Target, UPF0122 protein GMD30_06910 from Eubacteriales: MEEKLQQAYLYDFYGELLNEHQRRIYEDFVFNDLSLGEIAGEEGITRQGVADMIKRCGKKLSDYEKKLHLVEKFLSVKQDVEEIHRLAEQFHQTKDEQIVEQIATISNQILEEL

Starting nanobody: QVQLVESGGGLVQAGDSLRLSCAASGRTFSRGYMGWFRQALGKEREFVAVINLSSGSTYYTDSVKGRFTISRDNAKNTVYLQMNSLKPEDTAVYYCARSERRYLLFYDEAEDYDYWGQGTQVTVSS

The site was largely helical, with exposed aliphatic groups (Met1, Leu10, Val71, Leu75) among acidic residues (Glu65, Glu72, Asp80, Glu83, Glu113) and the basic Lys66. The starting nanobody engaged it through CDR3. Numbering runs sequentially along each chain, without an antibody scheme. All structures and binding effects here, however plausible, were computed rather than measured.

The first round combined p.Arg101Tyr and p.Tyr103Phe in the nanobody's CDR3. Arg101 formed a salt bridge with the target's Glu72, and Tyr103 lay against its Met1, Leu75, Ser76 and Gln79. The predicted effect was negative. The variant could not be placed reliably, and the loss of either the charge or the hydroxyl may have mattered.

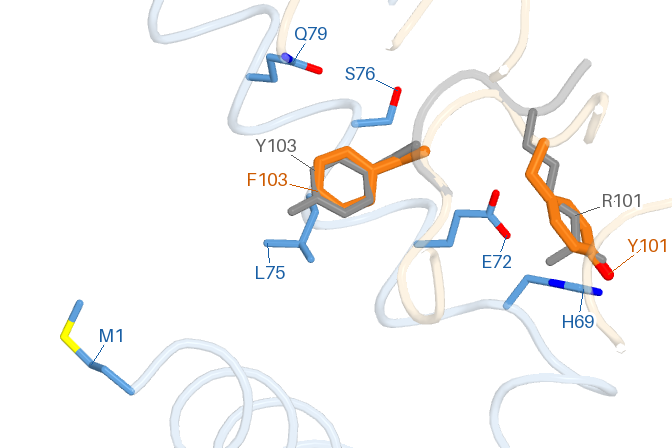
Replacements p.Arg101Tyr and p.Tyr103Phe near target Glu72, Leu75 and Gln79, with old side chains gray, new ones orange and target residues blue. Each close-up shows one of several predicted models, with close polar atoms joined by dashes; some don't hold up in repeat predictions, and the text doesn't count them.

Next came p.Arg102His with p.Leu104Tyr. Arg102 paired with the target's Asp80 and Glu113 and hydrogen-bonded to Ser76, while Leu104 only grazed Glu72. This variant was expected to be a weaker binder. Its position on the target was uncertain, leaving no contacts to explain why.

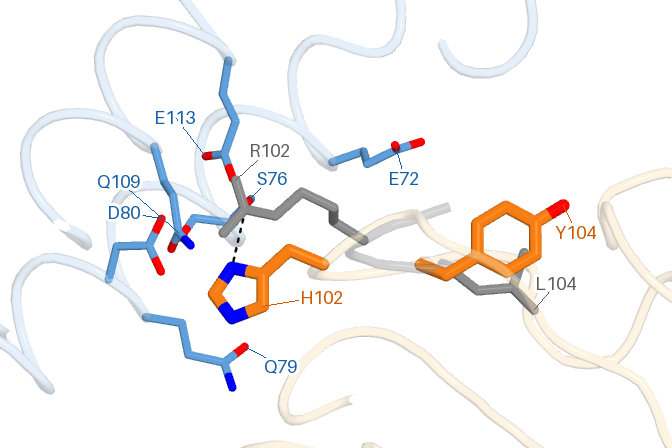
Replacements p.Arg102His and p.Leu104Tyr near target Glu72, Asp80 and Glu113.

The third round joined p.Leu104Phe to p.Leu105His. Unlike its peripheral neighbour, Leu105 nestled among the target's Met1, Gln6, Glu65, Val71 and Glu72, with backbone hydrogen bonds to Gln6 and Glu72. The predicted effect was negative, and the starting nanobody remained the working design. No dependable complex emerged, although a polar ring might suit this partly aliphatic niche poorly.

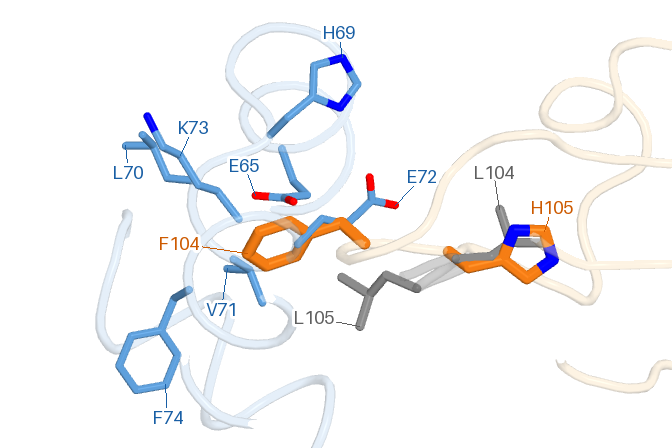
Replacements p.Leu104Phe and p.Leu105His, overlaid on the earlier pose near target Glu65, Val71 and Glu72.

Two arginines were then exchanged, by p.Arg31Thr in CDR1 and p.Arg102Gly. Arg31 brushed the target's Gln109, and Arg102 held the salt bridges to Asp80 and Glu113. The result was expected to be a stronger binder and became the working design. Thr31 had no persistent partner, Gly102 just reached Ser76 and Gln79, and Gln6 lost its hydrogen bond to the nanobody's Leu105 and its packing with Phe106. These contacts did not explain the gain, though glycine may have let the loop settle more comfortably.

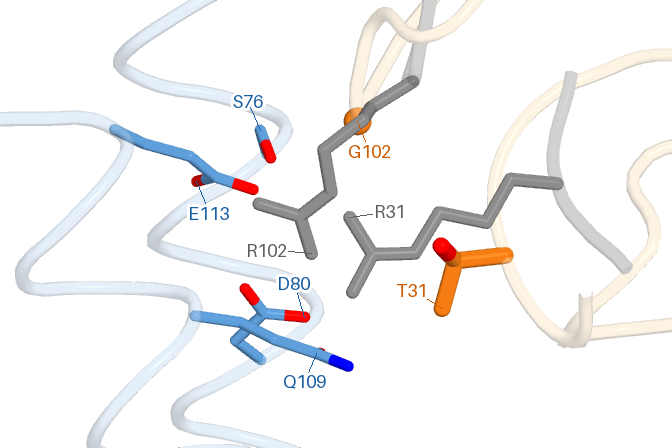
Replacements p.Arg31Thr and p.Arg102Gly near target Asp80, Gln109 and Glu113.

In the following round, p.Ser55Tyr altered a CDR2 residue with no lasting target contact, and p.Leu104Val shortened the side chain skimming Glu72. The predicted effect was positive, and both were kept. Tyr55 lay against the target's Gln79 and Glu83 and hydrogen-bonded to Asp80. Val104 stayed marginal, and the nanobody's Tyr103 ceased to pack against Met1. The added CDR2 contact was the likelier cause, although it was not tested alone.

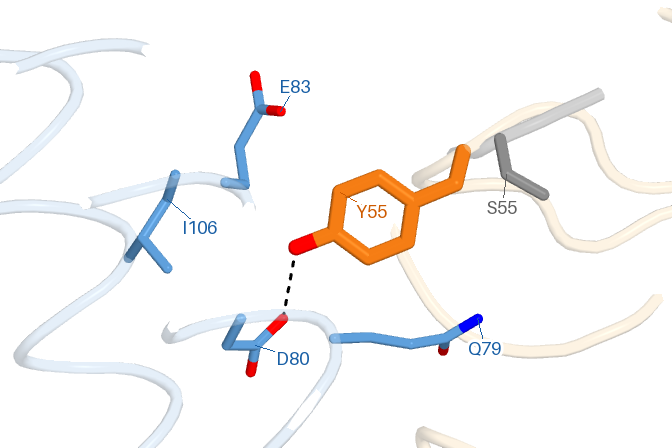
Replacement p.Ser55Tyr near target Gln79, Asp80 and Glu83.

The single replacement p.Asp112Pro concerned a CDR3 residue that stood clear of the target. Its predicted effect was positive, so it joined the working design. Pro112 also lacked a steady contact, suggesting an indirect benefit, perhaps a stiffer loop or less negative charge near an acidic surface.

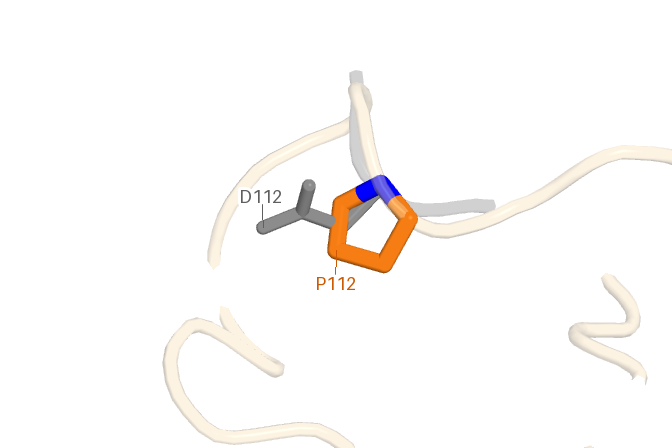
Replacement p.Asp112Pro, with no target residue close enough to draw.

The seventh round paired p.Thr31Arg with p.Tyr55Asp. Thr31 by now brushed the target's Gln109, and Tyr55 covered Gln79, Asp80 and Glu83. A weaker binder was expected. Arg31 gained salt bridges to Asp80 and Glu113 and hydrogen bonds to Ser76 and Gln109, but Asp55 disengaged. Losing the ring and placing a carboxylate near two others probably outweighed the new bonds.

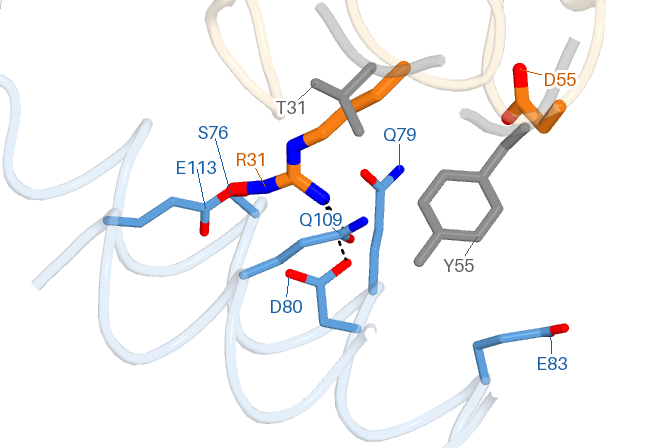
Replacements p.Thr31Arg and p.Tyr55Asp near target Asp80, Glu83 and Glu113.

With p.Leu105Asn, an amide replaced the leucine that now packed against the target's Met1, Gln6, Val71 and Glu72. The predicted effect was strongly negative. Asn105 kept the packing and backbone bond with Glu72 and hydrogen-bonded to Glu65, but left the other three partners. A polar bond was apparently poor compensation for hydrophobic packing.

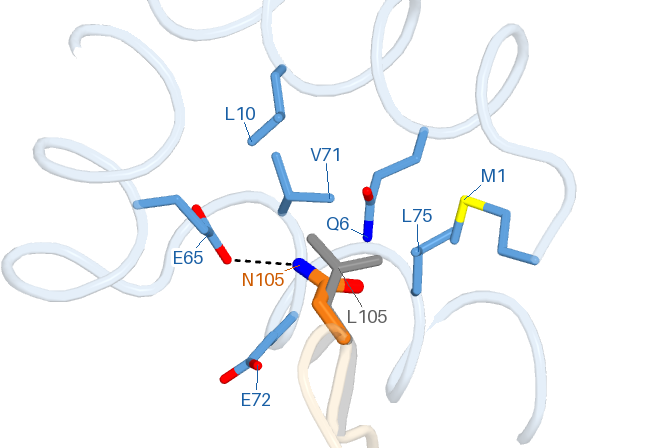
Replacement p.Leu105Asn near target Met1, Glu65, Val71 and Glu72.

Then p.Tyr103Arg exchanged the ring lying across the target's Leu75, Ser76 and Gln79. The variant was expected to be a much weaker binder. Arg103 retained Leu75 and Ser76 but traded Gln79 for Glu72, without forming a salt bridge. A flexible, charged chain probably covered this uncharged patch less well than a flat ring.

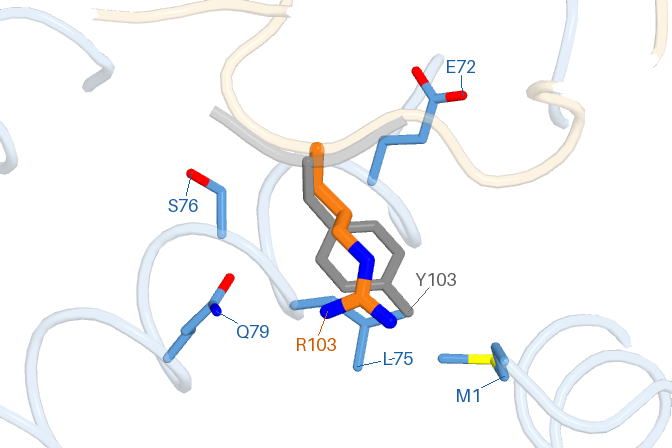
Replacement p.Tyr103Arg near target Glu72, Leu75, Ser76 and Gln79.

The pair p.Tyr55Ile and p.Glu111Trp changed the CDR2 tyrosine bonded to the target's Asp80 and a CDR3 glutamate that by then only skirted Lys66 and His69. Here the predicted effect was markedly negative. Trp111 packed against both those residues, while Ile55 kept only Gln79. The lost reach to Asp80 and Glu83 was a plausible cause, as was the removal of an acid near Lys66.

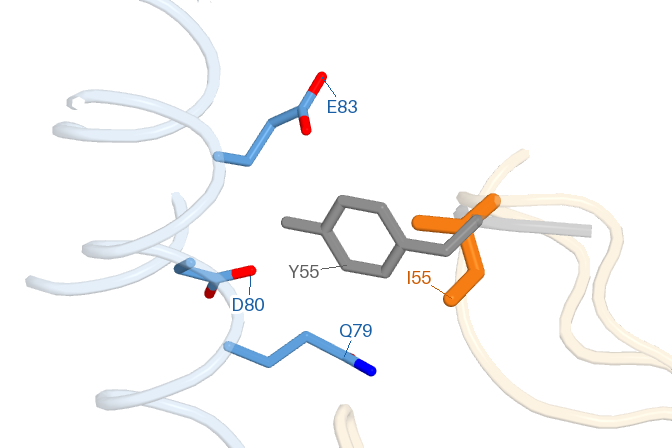
Replacement p.Tyr55Ile near target Gln79, Asp80 and Glu83.

Elsewhere in CDR2, p.Asn52Ser shortened a residue in glancing contact with the target's Gln79. The predicted effect was neutral, and the working design kept asparagine. Ser52 made no regular contact, so the original one had probably contributed little.

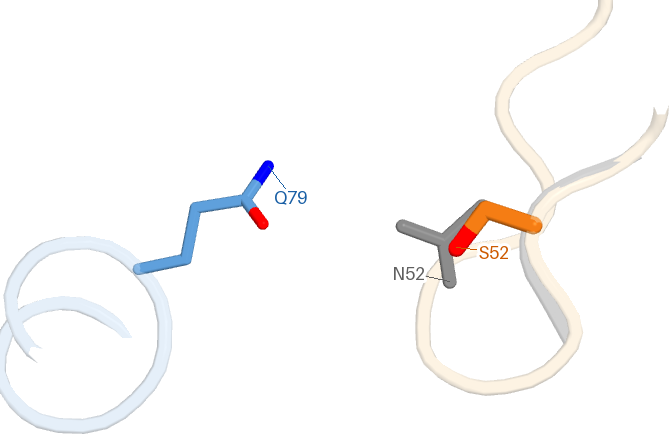
Replacement p.Asn52Ser near target Gln79.

Replacement p.Tyr103Leu put an aliphatic group where the ring met the target's Leu75, Ser76 and Gln79. It was expected to give a weaker binder. Like arginine, Leu103 packed against Glu72, Leu75 and Ser76 and missed Gln79. Its milder penalty suggested that hydrophobicity helped, but that tyrosine's shape and reach also counted.

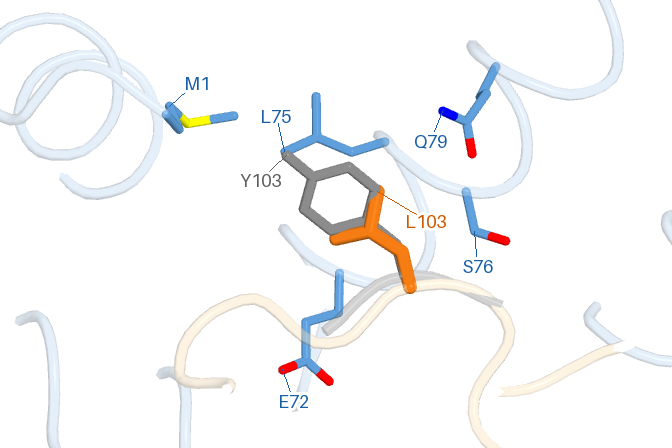
Replacement p.Tyr103Leu near target Glu72, Leu75, Ser76 and Gln79.

In the next round, p.Tyr55Ser removed the ring from the target's Gln79, Asp80 and Glu83, and p.Glu111Asp shortened the acid near Lys66 and His69. The predicted effect was strongly negative. Ser55 scarcely reached Gln79, and Asp111 lost contact. New hydrogen bonds to Gln79, from the nanobody's Asn52 and Gly102 backbone, seemingly could not compensate.

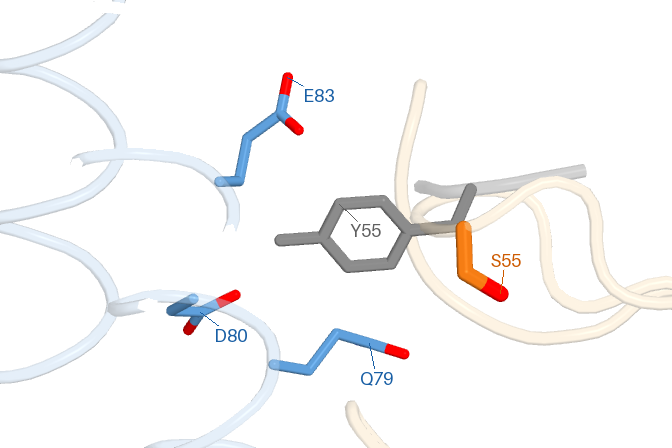
Replacement p.Tyr55Ser near target Gln79, Asp80 and Glu83.

A positive charge entered through p.Leu105Arg, where leucine sat among the target's Met1, Gln6, Val71 and Glu72. A far weaker binder was expected. The variant had no trustworthy pose, perhaps because the niche could not accommodate a long, charged chain despite the nearby acids.

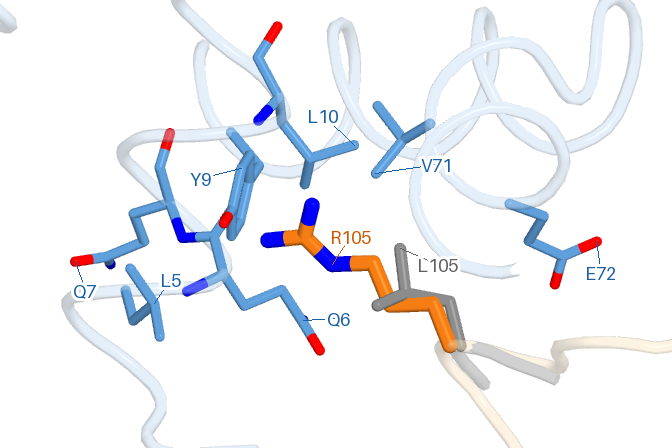
Replacement p.Leu105Arg, overlaid on the earlier pose near target Gln6, Leu10, Val71 and Glu72.

Replacements p.Arg101Lys and p.Leu105Thr changed the salt-bridge partner of the target's Glu72 and the leucine against Met1 and Val71. Their predicted effect was sharply negative. Lys101 preserved the bridge and packed against Glu72. Thr105 bonded to Glu65 and, through its backbone, to Gln6, but packed only against Gln6. As with asparagine, lost hydrophobic contact seemed the likelier cause.

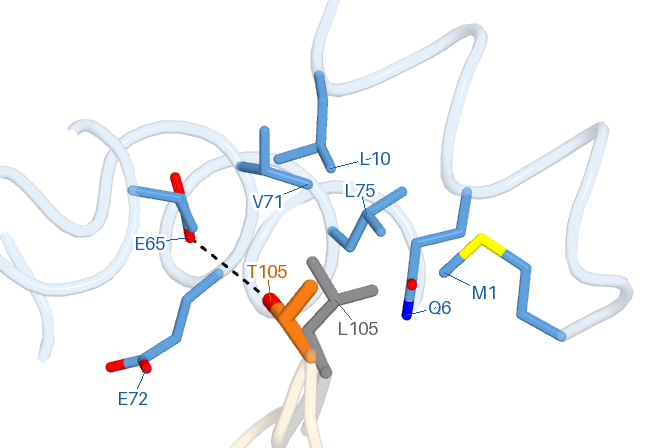
Replacement p.Leu105Thr near target Met1, Gln6, Glu65 and Val71.

Another round combined p.Tyr55Lys, at the contact with the target's Gln79, Asp80 and Glu83, and p.Phe106Tyr, whose CDR3 ring rested on Ser62, Glu65 and Lys66. The variant was expected to be a weaker binder. Lys55 packed only against Gln79 and formed no salt bridge. Tyr106 hydrogen-bonded to Ser62 but packed only against Lys66, and the nanobody's Leu105 slipped from Val71. Reduced packing at either position could have been responsible.

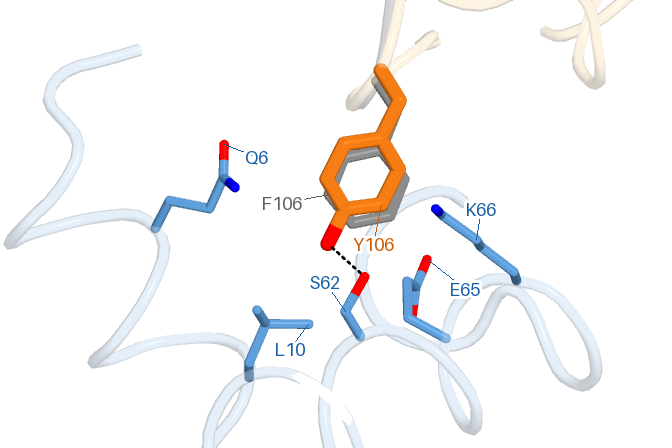
Replacement p.Phe106Tyr near target Ser62, Glu65 and Lys66.

The best design overall carried p.Arg31Thr, p.Ser55Tyr, p.Arg102Gly, p.Leu104Val and p.Asp112Pro. It had a confidently modelled interface and was expected to be a much stronger binder than the starting nanobody.

Final nanobody: QVQLVESGGGLVQAGDSLRLSCAASGRTFSTGYMGWFRQALGKEREFVAVINLSYGSTYYTDSVKGRFTISRDNAKNTVYLQMNSLKPEDTAVYYCARSERGYVLFYDEAEPYDYWGQGTQVTVSS

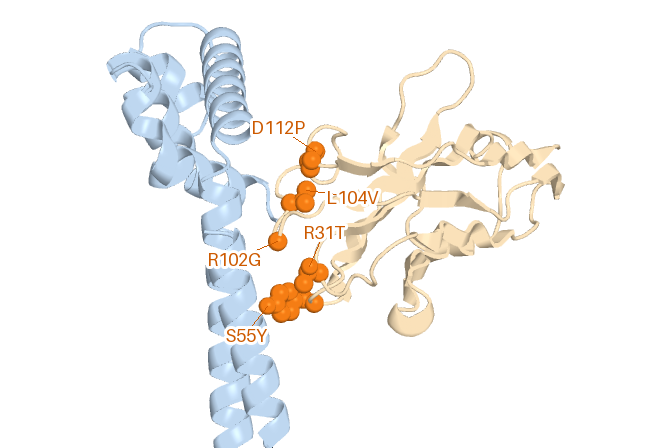
The final complex, with the target pale blue, the nanobody pale orange and side chains differing from the start as orange spheres.

For this target, the predictions favored close packing by uncharged nanobody side chains. The clearest preferences were leucine at 105, against the target's Met1 and Val71, and tyrosine at 103, across Leu75, Ser76 and Gln79. Tyrosine was also favored at 55, spanning Gln79, Asp80 and Glu83, though only in paired replacements. Phe106 on Ser62, Glu65 and Lys66 completed the packing, supported by salt bridges from Arg101 to Glu72 and from Glu109 to Lys66, but none of these three was varied alone. Proline was preferred to aspartate at 112, and the salt bridges of Arg102 were dispensable. The predictions disfavored polar or charged residues at 105, loss of the ring at 55 or 103, and trading packing for extra hydrogen bonds or charges, even on so acidic a surface.